# Redesigning a nuclease minibinder, change by change

The target is a nuclease: MKCRRKRRANVAWLILLSLIFSAGCSKNRGREPARPVTLPGGAQTLTGRVVRIADGDTITVLDSMNTQHRIRLQGIDAPESHQAYGNQSKQNLSAMIFDKDVTVIYEKIDQYGRIVGKILLDGKDMNLEQVKAGLAWHYKEYEREQTPEDRELYARAEAEARDARRGLWQDPDPVEPSVFRREERQNGR

The starting binder: QSEEDDEEREEQAEAFKEQAQSLVEQFERMKQAAESGGGVSPEEIQQFLFELRLFLQSVAVFLENQ

Backbone model:
Amino acid sequence: MKCRRKRRANVAWLILLSLIFSAGCSKNRGREPARPVTLPGGAQTLTGRVVRIADGDTITVLDSMNTQHRIRLQGIDAPESHQAYGNQSKQNLSAMIFDKDVTVIYEKIDQYGRIVGKILLDGKDMNLEQVKAGLAWHYKEYEREQTPEDRELYARAEAEARDARRGLWQDPDPVEPSVFRREERQNGR
Amino acid sequence: QSEEDDEEREEQAEAFKEQAQSLVEQFERMKQAAESGGGVSPEEIQQFLFELRLFLQSVAVFLENQ
């Protein structure tokens, strides 16, 4: 019998089979809310160099294998590129982390296939630093995706930035990015 | 679908193409090392499997939300 191959079931094939099986099981799920998907195995880490800042809450990290990973910063919502303070939010994130070696802690993938994670630079939570600077909102619509500790920490950082009128909080009536996006969709944008 | 949603999906699809190419290149390097007798370290194998798992999981989520 020639099927006695002991190439040890190639891990790539096992993963491909699980993807086929998962796709078949999920075909009737079009009605569920679009939430980030929790990866099996708990929290994971990824290390690499920040090679792109797309906006105030989205970056690209290049790892040691030369693979690029798009990262959505967990727990925050930065102004859109064409929204007030969008460029300032992007520039602040770039000034803090561009071309730096970071650690990404994540356990979820969003509906676009992006890693949703916390960026650590020298042990500091850089997602939180955007909120402290008043250049991103604490993302309350998805706060259940955060640990209780981070929820409280990010909420306090937002309140302090608001009280200090930092960044976007200089505006007496700032518009949440989620509201801004929703209004653009309703207006055909 | 909004234009922003379509742009985001298109950007991620391009990222998947680049990730797939990187995985193929990683595998070919390891295969050559194994065939030449230099061997492949356990750390290299684990890193490759990590990248492959992450890629496949991300693709699955992407396809599920088309």
């Amino acid at each position: 019998m020639k099927c006695r191959r002991k190439r040890r079931a190639n891990v790539a094939w096992l993963i491909l089979l699980s993807l086929i099986f998962s796709a078949g099981c999920s075909k009737n799920r079009g009605r569920e809310p679009a939430r980030p998907v929790t990866l099996p195995g708990g929290a994971q880490t990824l290390t690499g160099r920040v090679v792109r800042i797309a906006d105030g809450d989205t970056i690209t990290v290049l790892d040691s294998m030369n693979t690029q990973h798009r990262i959505r910063l967990q727990g925050i919502d930065a102004p859109e590129s064409h929204q007030a303070y969008g460029n300032q939010s992007k520039q602040n994130l770039s000034a803090m982390i561009f071309d730096k070696d970071v650690t990404v802690i994540y356990e979820k993938i969003d509906q676009y296939g992006r890693i949703v994670g916390k960026i650590l630079l020298d042990g500091k939570d850089m997602n939180l630093e955007q909120v402290k600077a008043g250049l991103a909102w604490h993302y309350k619509e998805y706060e259940r995706e955060q640990t209780p500790e981070d929820r409280e920490l990010y909420a306090r950082a937002e309140a302090e930035a608001r009280d200090a009128r930092r960044g976007l909080w200089q505006d007496p009536d700032p518009v949440e990015p989620s509201v801004f996006r929703r209004e653009e969709r309703q207006n055909g944008r | 679908q909004s234009e922003e949603d379509d742009e985001e999906r298109e950007e991620q699809a391009e990222a998947f193409k680049e990730q797939a190419q990187s995985l193929v290149e990683q595998f070919e390097r390891m295969k050559q090392a194994a065939e030449s007798g230099g061997g492949v370290s356990p750390e290299e194998i684990q890193q490759f499997l990590f990248e492959l798992r992450l890629f496949l999981q991300s693709v699955a989520v992407f396809l599920e939300n088309q």

All structures here, and all verdicts on whether a change helps binding, are computed rather than measured.

## Mutant 1: Q12->M

Q12, in the binder's first helix, hydrogen-bonds to target R70 and rests against target G113. Adding Q12->M to the binder should make binding weaker. The mutant has no reliably modelled position on the target, so its contacts cannot tell us why. The starting design remains the parent sequence, the best so far and the base for the next change.

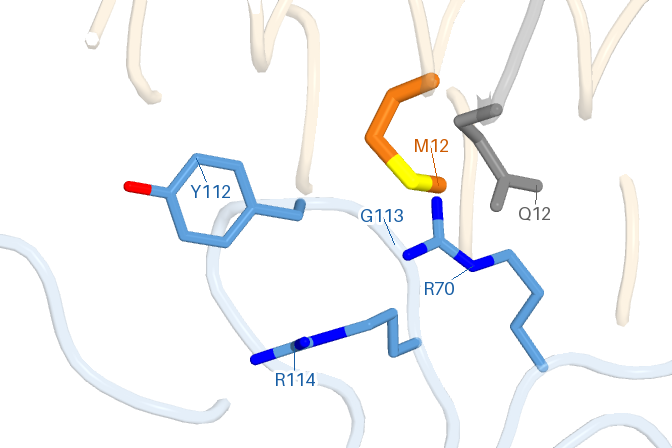
Q12->M, with the old side chain in gray, the new one in orange, and target R70, Y112, G113 and R114 in blue. Only one of the repeated predictions is pictured each time, with dashes for its possible hydrogen bonds; the text counts only contacts that most of the models share.

## Mutant 2: A15->Y and E64->A

Binder A15 sits against target R70, while E64, in the second helix, only grazes target R29. This mutant's predicted grip on the target is tighter than before.

Y15 hydrogen-bonds to target T60 and lies against T60, Q68 and R70; A64 makes no lasting contact. Covering more surface from position 15 may explain the gain, though neither change is tested alone. Both enter the parent sequence.

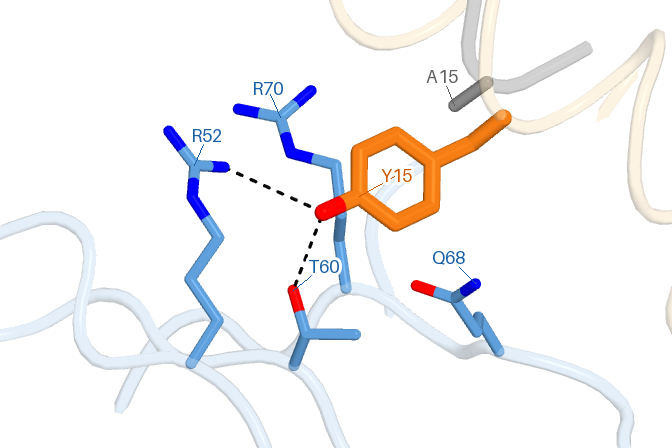
A15->Y beside target R52, T60, Q68 and R70.

## Mutant 3: E11->L and S58->L

Binder E11 forms salt bridges with target R52 and R70, and S58, in the second helix, brushes target I109 and G113. For this mutant, computed affinity falls sharply relative to the parent sequence.

No dependable complex emerges. Leucine may cost the charge pairing at 11, crowd the target at 58, or both. Neither change is kept.

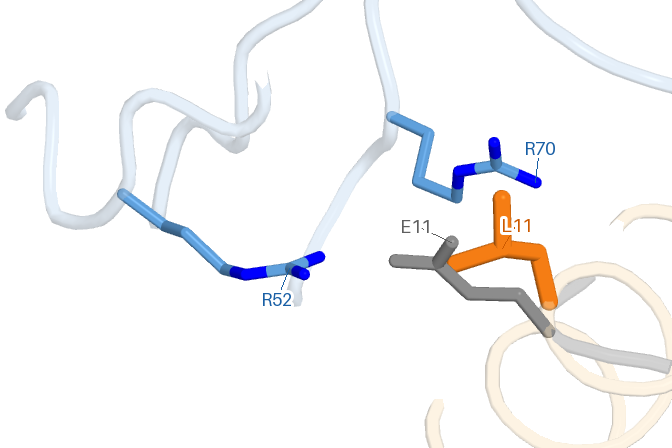
E11->L, overlaid on the parent sequence's pose, with target R52 and R70.

## Mutant 4: S2->D

Near the binder's N-terminus, S2 leans on target R185. As a variant of the parent sequence, S2->D is predicted to bind about equally well. D2 hardly reaches the arginine, so the opposite charges apparently add little. S2 stays.

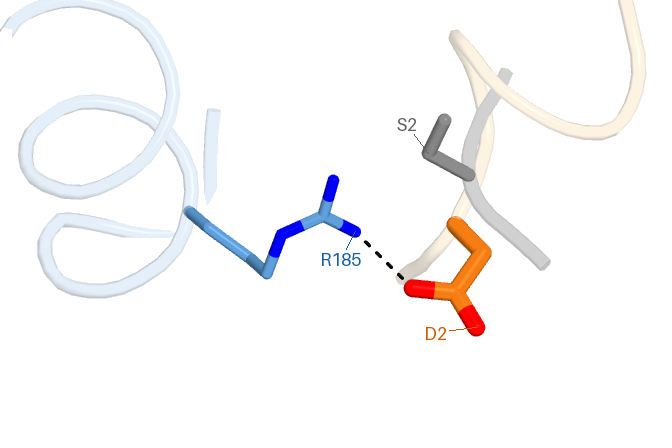
S2->D next to target R185.

## Mutant 5: F50->V and V61->L

In the binder's second helix, F50 skims target Q44, T45, L46 and Y106, and V61 nestles against target V37 and I109. With both changes in place, predicted binding falls steeply.

The binder cannot be placed with confidence. Leucine may fit the hydrophobic patch poorly, or losing the phenylalanine ring may unsettle the binder's fold. Both changes are dropped.

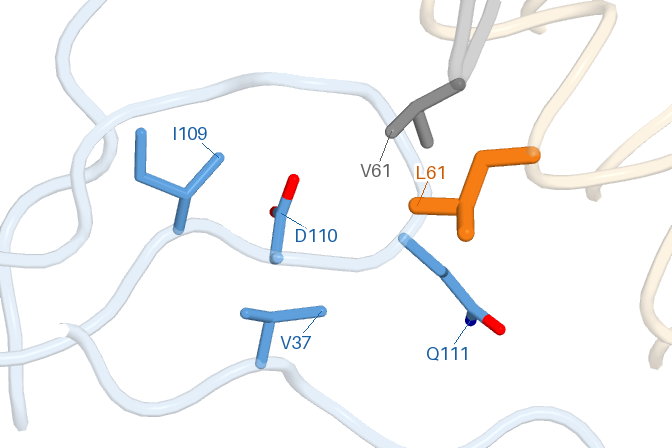
V61->L among target V37, I109, D110 and Q111.

## Mutant 6: E18->A and S58->D

Binder E18, in the first helix, has no consistent partner, and S58 lightly touches target I109 and G113. Making these changes should weaken binding greatly.

There is no trustworthy structure to inspect. A charge beside nonpolar target I109 could be costly, or position 58 may simply lack room, which would also fit S58->L. Neither substitution is tested alone, however. The parent sequence stands.

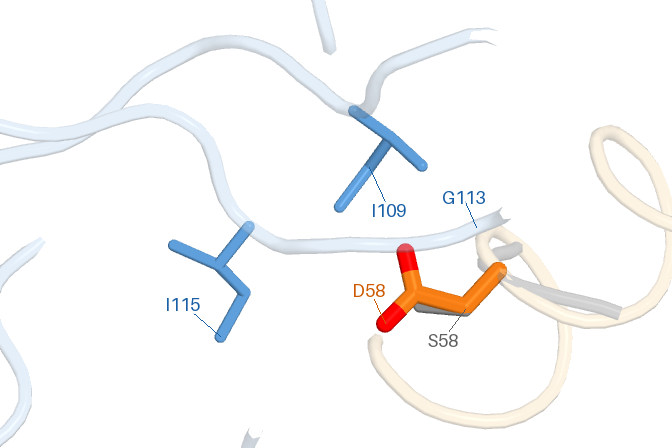
S58->D, overlaid on the parent sequence's pose, with target I109, G113 and I115.

## Mutant 7: Q12->G and Q19->H

Binder Q12 hydrogen-bonds to target R70 and the G113 backbone. Farther along the helix, Q19 bonds to the backbone of target Q68 and touches T67. The mutant's modelled grip is looser than before.

G12 only grazes target R70 and Y112, H19 keeps just the T67 contact, and binder E11 loses its bridge to R70. The missing bonds probably matter, as may glycine's tendency to destabilize helices. Both glutamines stay.

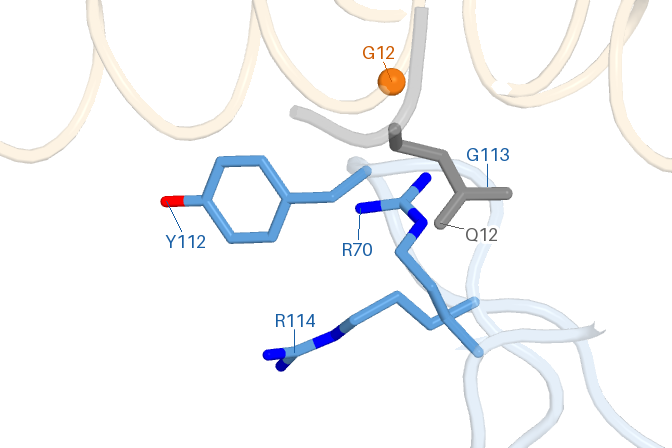
Q12->G with target R70, Y112, G113 and R114.

## Mutant 8: E11->R

This change reverses the charge of binder E11, the partner of target R52 and R70. Predicted affinity falls relative to the parent sequence. The salt bridges vanish and R11 sits close to target R70, suggesting that repulsion has replaced attraction. E11 is retained.

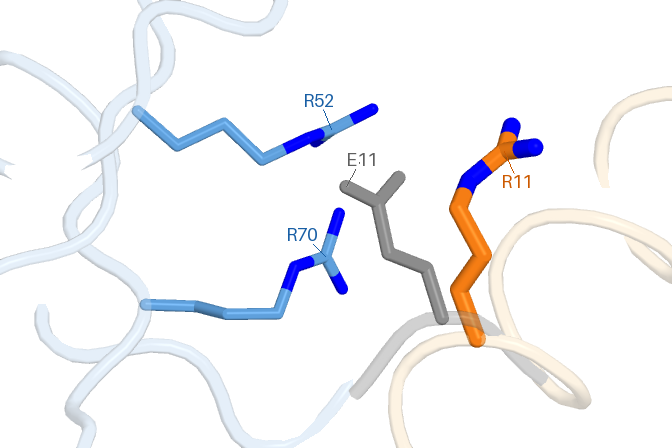
E11->R near target R52 and R70.

## Mutant 9: Y15->L and S22->T

On the first helix, binder Y15 contacts target T60, Q68 and R70, and S22 hydrogen-bonds to target T67. This variant of the parent sequence is expected to be a stronger binder.

The binder shifts, settling L15 against target Q68, H69 and R70, and T22 against T67. Both positions give up hydrogen bonds, so fit may matter more here than polar pairing. The changes carry forward together, their separate contributions unknown.

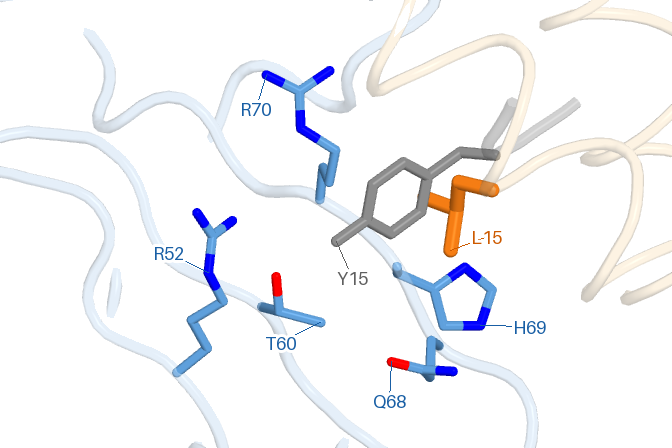
Y15->L with target R52, T60, Q68, H69 and R70.

## Mutant 10: E51->I

Binder E51, in the second helix, hydrogen-bonds to target H69, touches M65 and lies near the negatively charged D63. With E51->I in place, computed binding rises.

I51 fits against target D63, T67 and H69. Binder Q26 and F48 also gain contacts with target M65, and binder T22 with target N66. The likely benefit is trading charge repulsion for close packing. I51 joins the parent sequence.

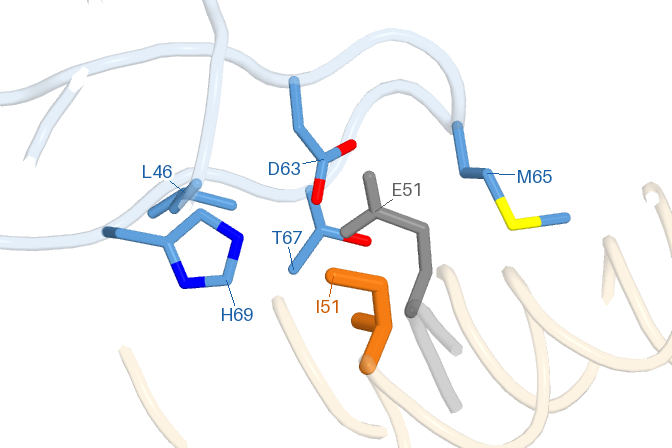
E51->I among target L46, D63, M65, T67 and H69.

## Mutant 11: E4->P and A20->L

In the first helix, binder E4 lies near the like charges of target E80 and E184, while A20 just reaches target W13. Adding this pair should make binding much weaker.

Neither new residue holds a target contact. The binder moves, its R9 losing a backbone hydrogen bond to target Q111 and its E11 the bridge to target R52. Proline may distort the helix, or the bulkier leucine may disturb packing. Both are discarded.

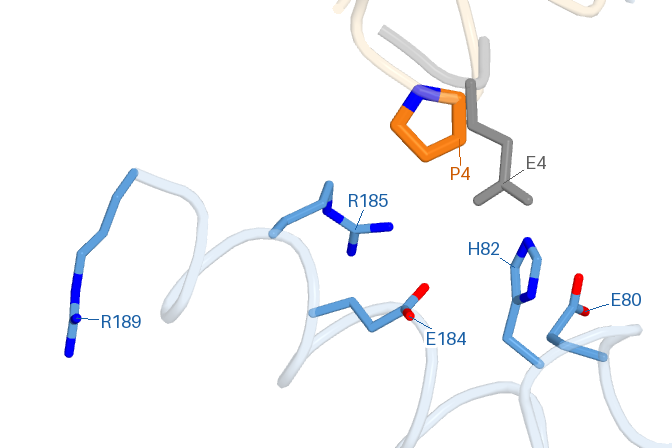
E4->P with target E80, H82, E184, R185 and R189.

## Mutant 12: V61->I

Binder V61 rests on target V37 and I109. The V61->I mutant's predicted grip is about as tight as before. Isoleucine touches the same residues, so the patch seems to accept either beta-branched side chain without rewarding the extra carbon. V61 stays.

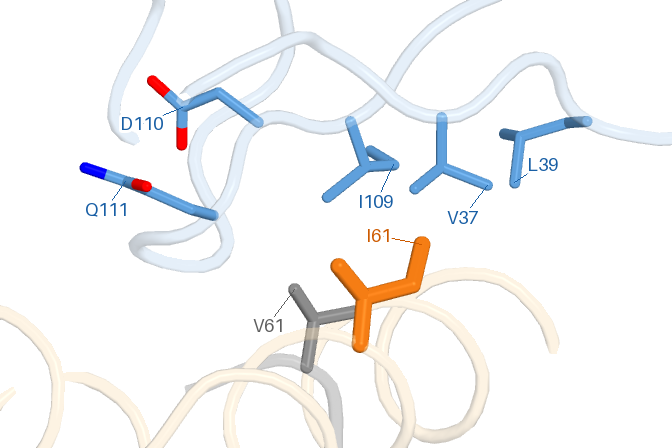
V61->I beside target V37, L39, I109, D110 and Q111.

## Mutant 13: I51->F and N65->Y

Binder I51 contacts target D63, T67 and H69, and N65, near the C-terminus, touches target Q111. For this mutant, modelled affinity drops below that of the parent sequence.

F51 meets target M65, T67 and H69, while Y65 adds target A34. However, binder E18, T22 and Q26 lose interactions with target Q68, N66 and M65, respectively. The ring at 51 may nudge the first helix away, though Y65 could share the blame. Neither is kept.

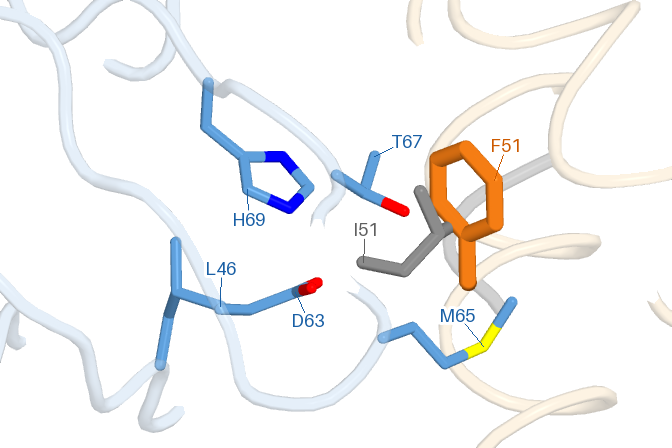
I51->F with target L46, D63, M65, T67 and H69.

## Mutant 14: Q12->M

In the current parent sequence, Q12 still hydrogen-bonds to target R70 and lies against G113. The Q12->M variant is predicted to be a stronger binder.

M12 packs among target R70, Y112, G113 and R114, and binder F16 now reaches G113. The same change hurt predicted binding in the starting design; perhaps the intervening changes have repositioned the helix so that methionine fits. M12 is kept.

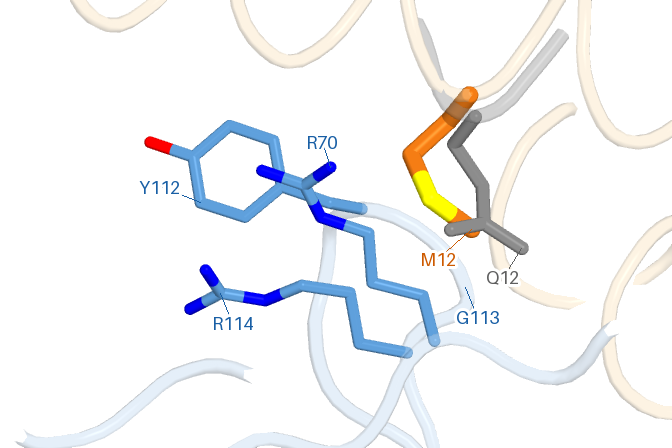
Q12->M with target R70, Y112, G113 and R114.

## Mutant 15: E4->Y and E11->D

Binder E4 sits near the like charge of target E80, and E11 bridges target R52 and R70. With both changes in place, predicted binding stays roughly level.

Y4 touches and hydrogen-bonds to target H82 and E184. The shorter D11 bridges only R70, and binder E8 loses its own bridge to that arginine. Gains and losses may cancel, and the parent sequence is unchanged.

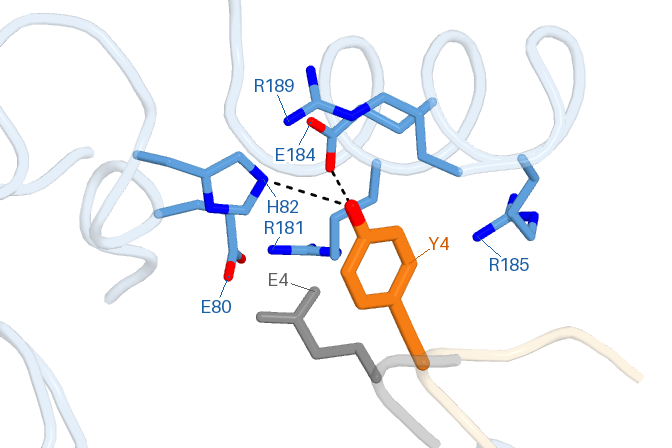
E4->Y near target E80, H82, R181, E184, R185 and R189.

## What this target wants from a binder

The best design overall: QSEEDDEEREEMAELFKEQAQTLVEQFERMKQAAESGGGVSPEEIQQFLFILRLFLQSVAVFLANQ

It carries Q12->M, A15->L, S22->T, E51->I and E64->A. Its interface is modelled with confidence, and its predicted binding is far better than the starting design's.

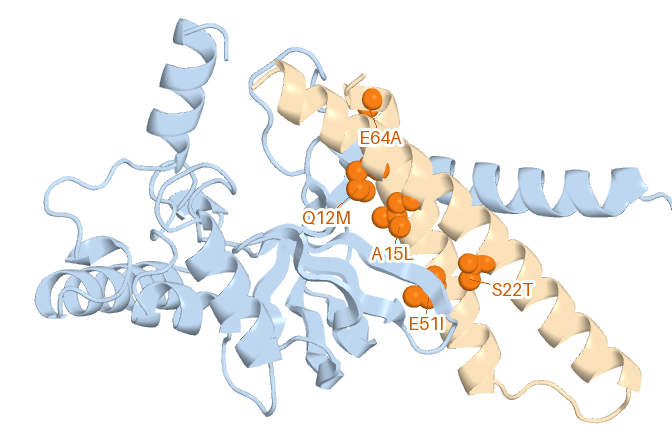
The final complex, with the target in pale blue, the binder in pale orange and the changed side chains as orange spheres.

The predictions favor acidic side chains at binder positions 8 and 11, facing the target's R52, R70 and R114, while binder D5, R9 and F62 gather around target Y112. They favor methionine at 12, though only with the other changes present, and leucine at 15 together with threonine at 22, along target N66 to R70. Binder Q19 supplies a hydrogen bond to that stretch's backbone.

On the second helix, they favor branched hydrophobic residues: isoleucine at 51 against target T67 and H69, and valine or isoleucine at 61 against target V37 and I109.

They argue against a positive charge at binder position 11 and an acid at 51. Less certainly, because these changes come in pairs, they also discourage proline at 4, glycine at 12, an aromatic ring at 51, leucine or aspartate at 58, and leucine at 61.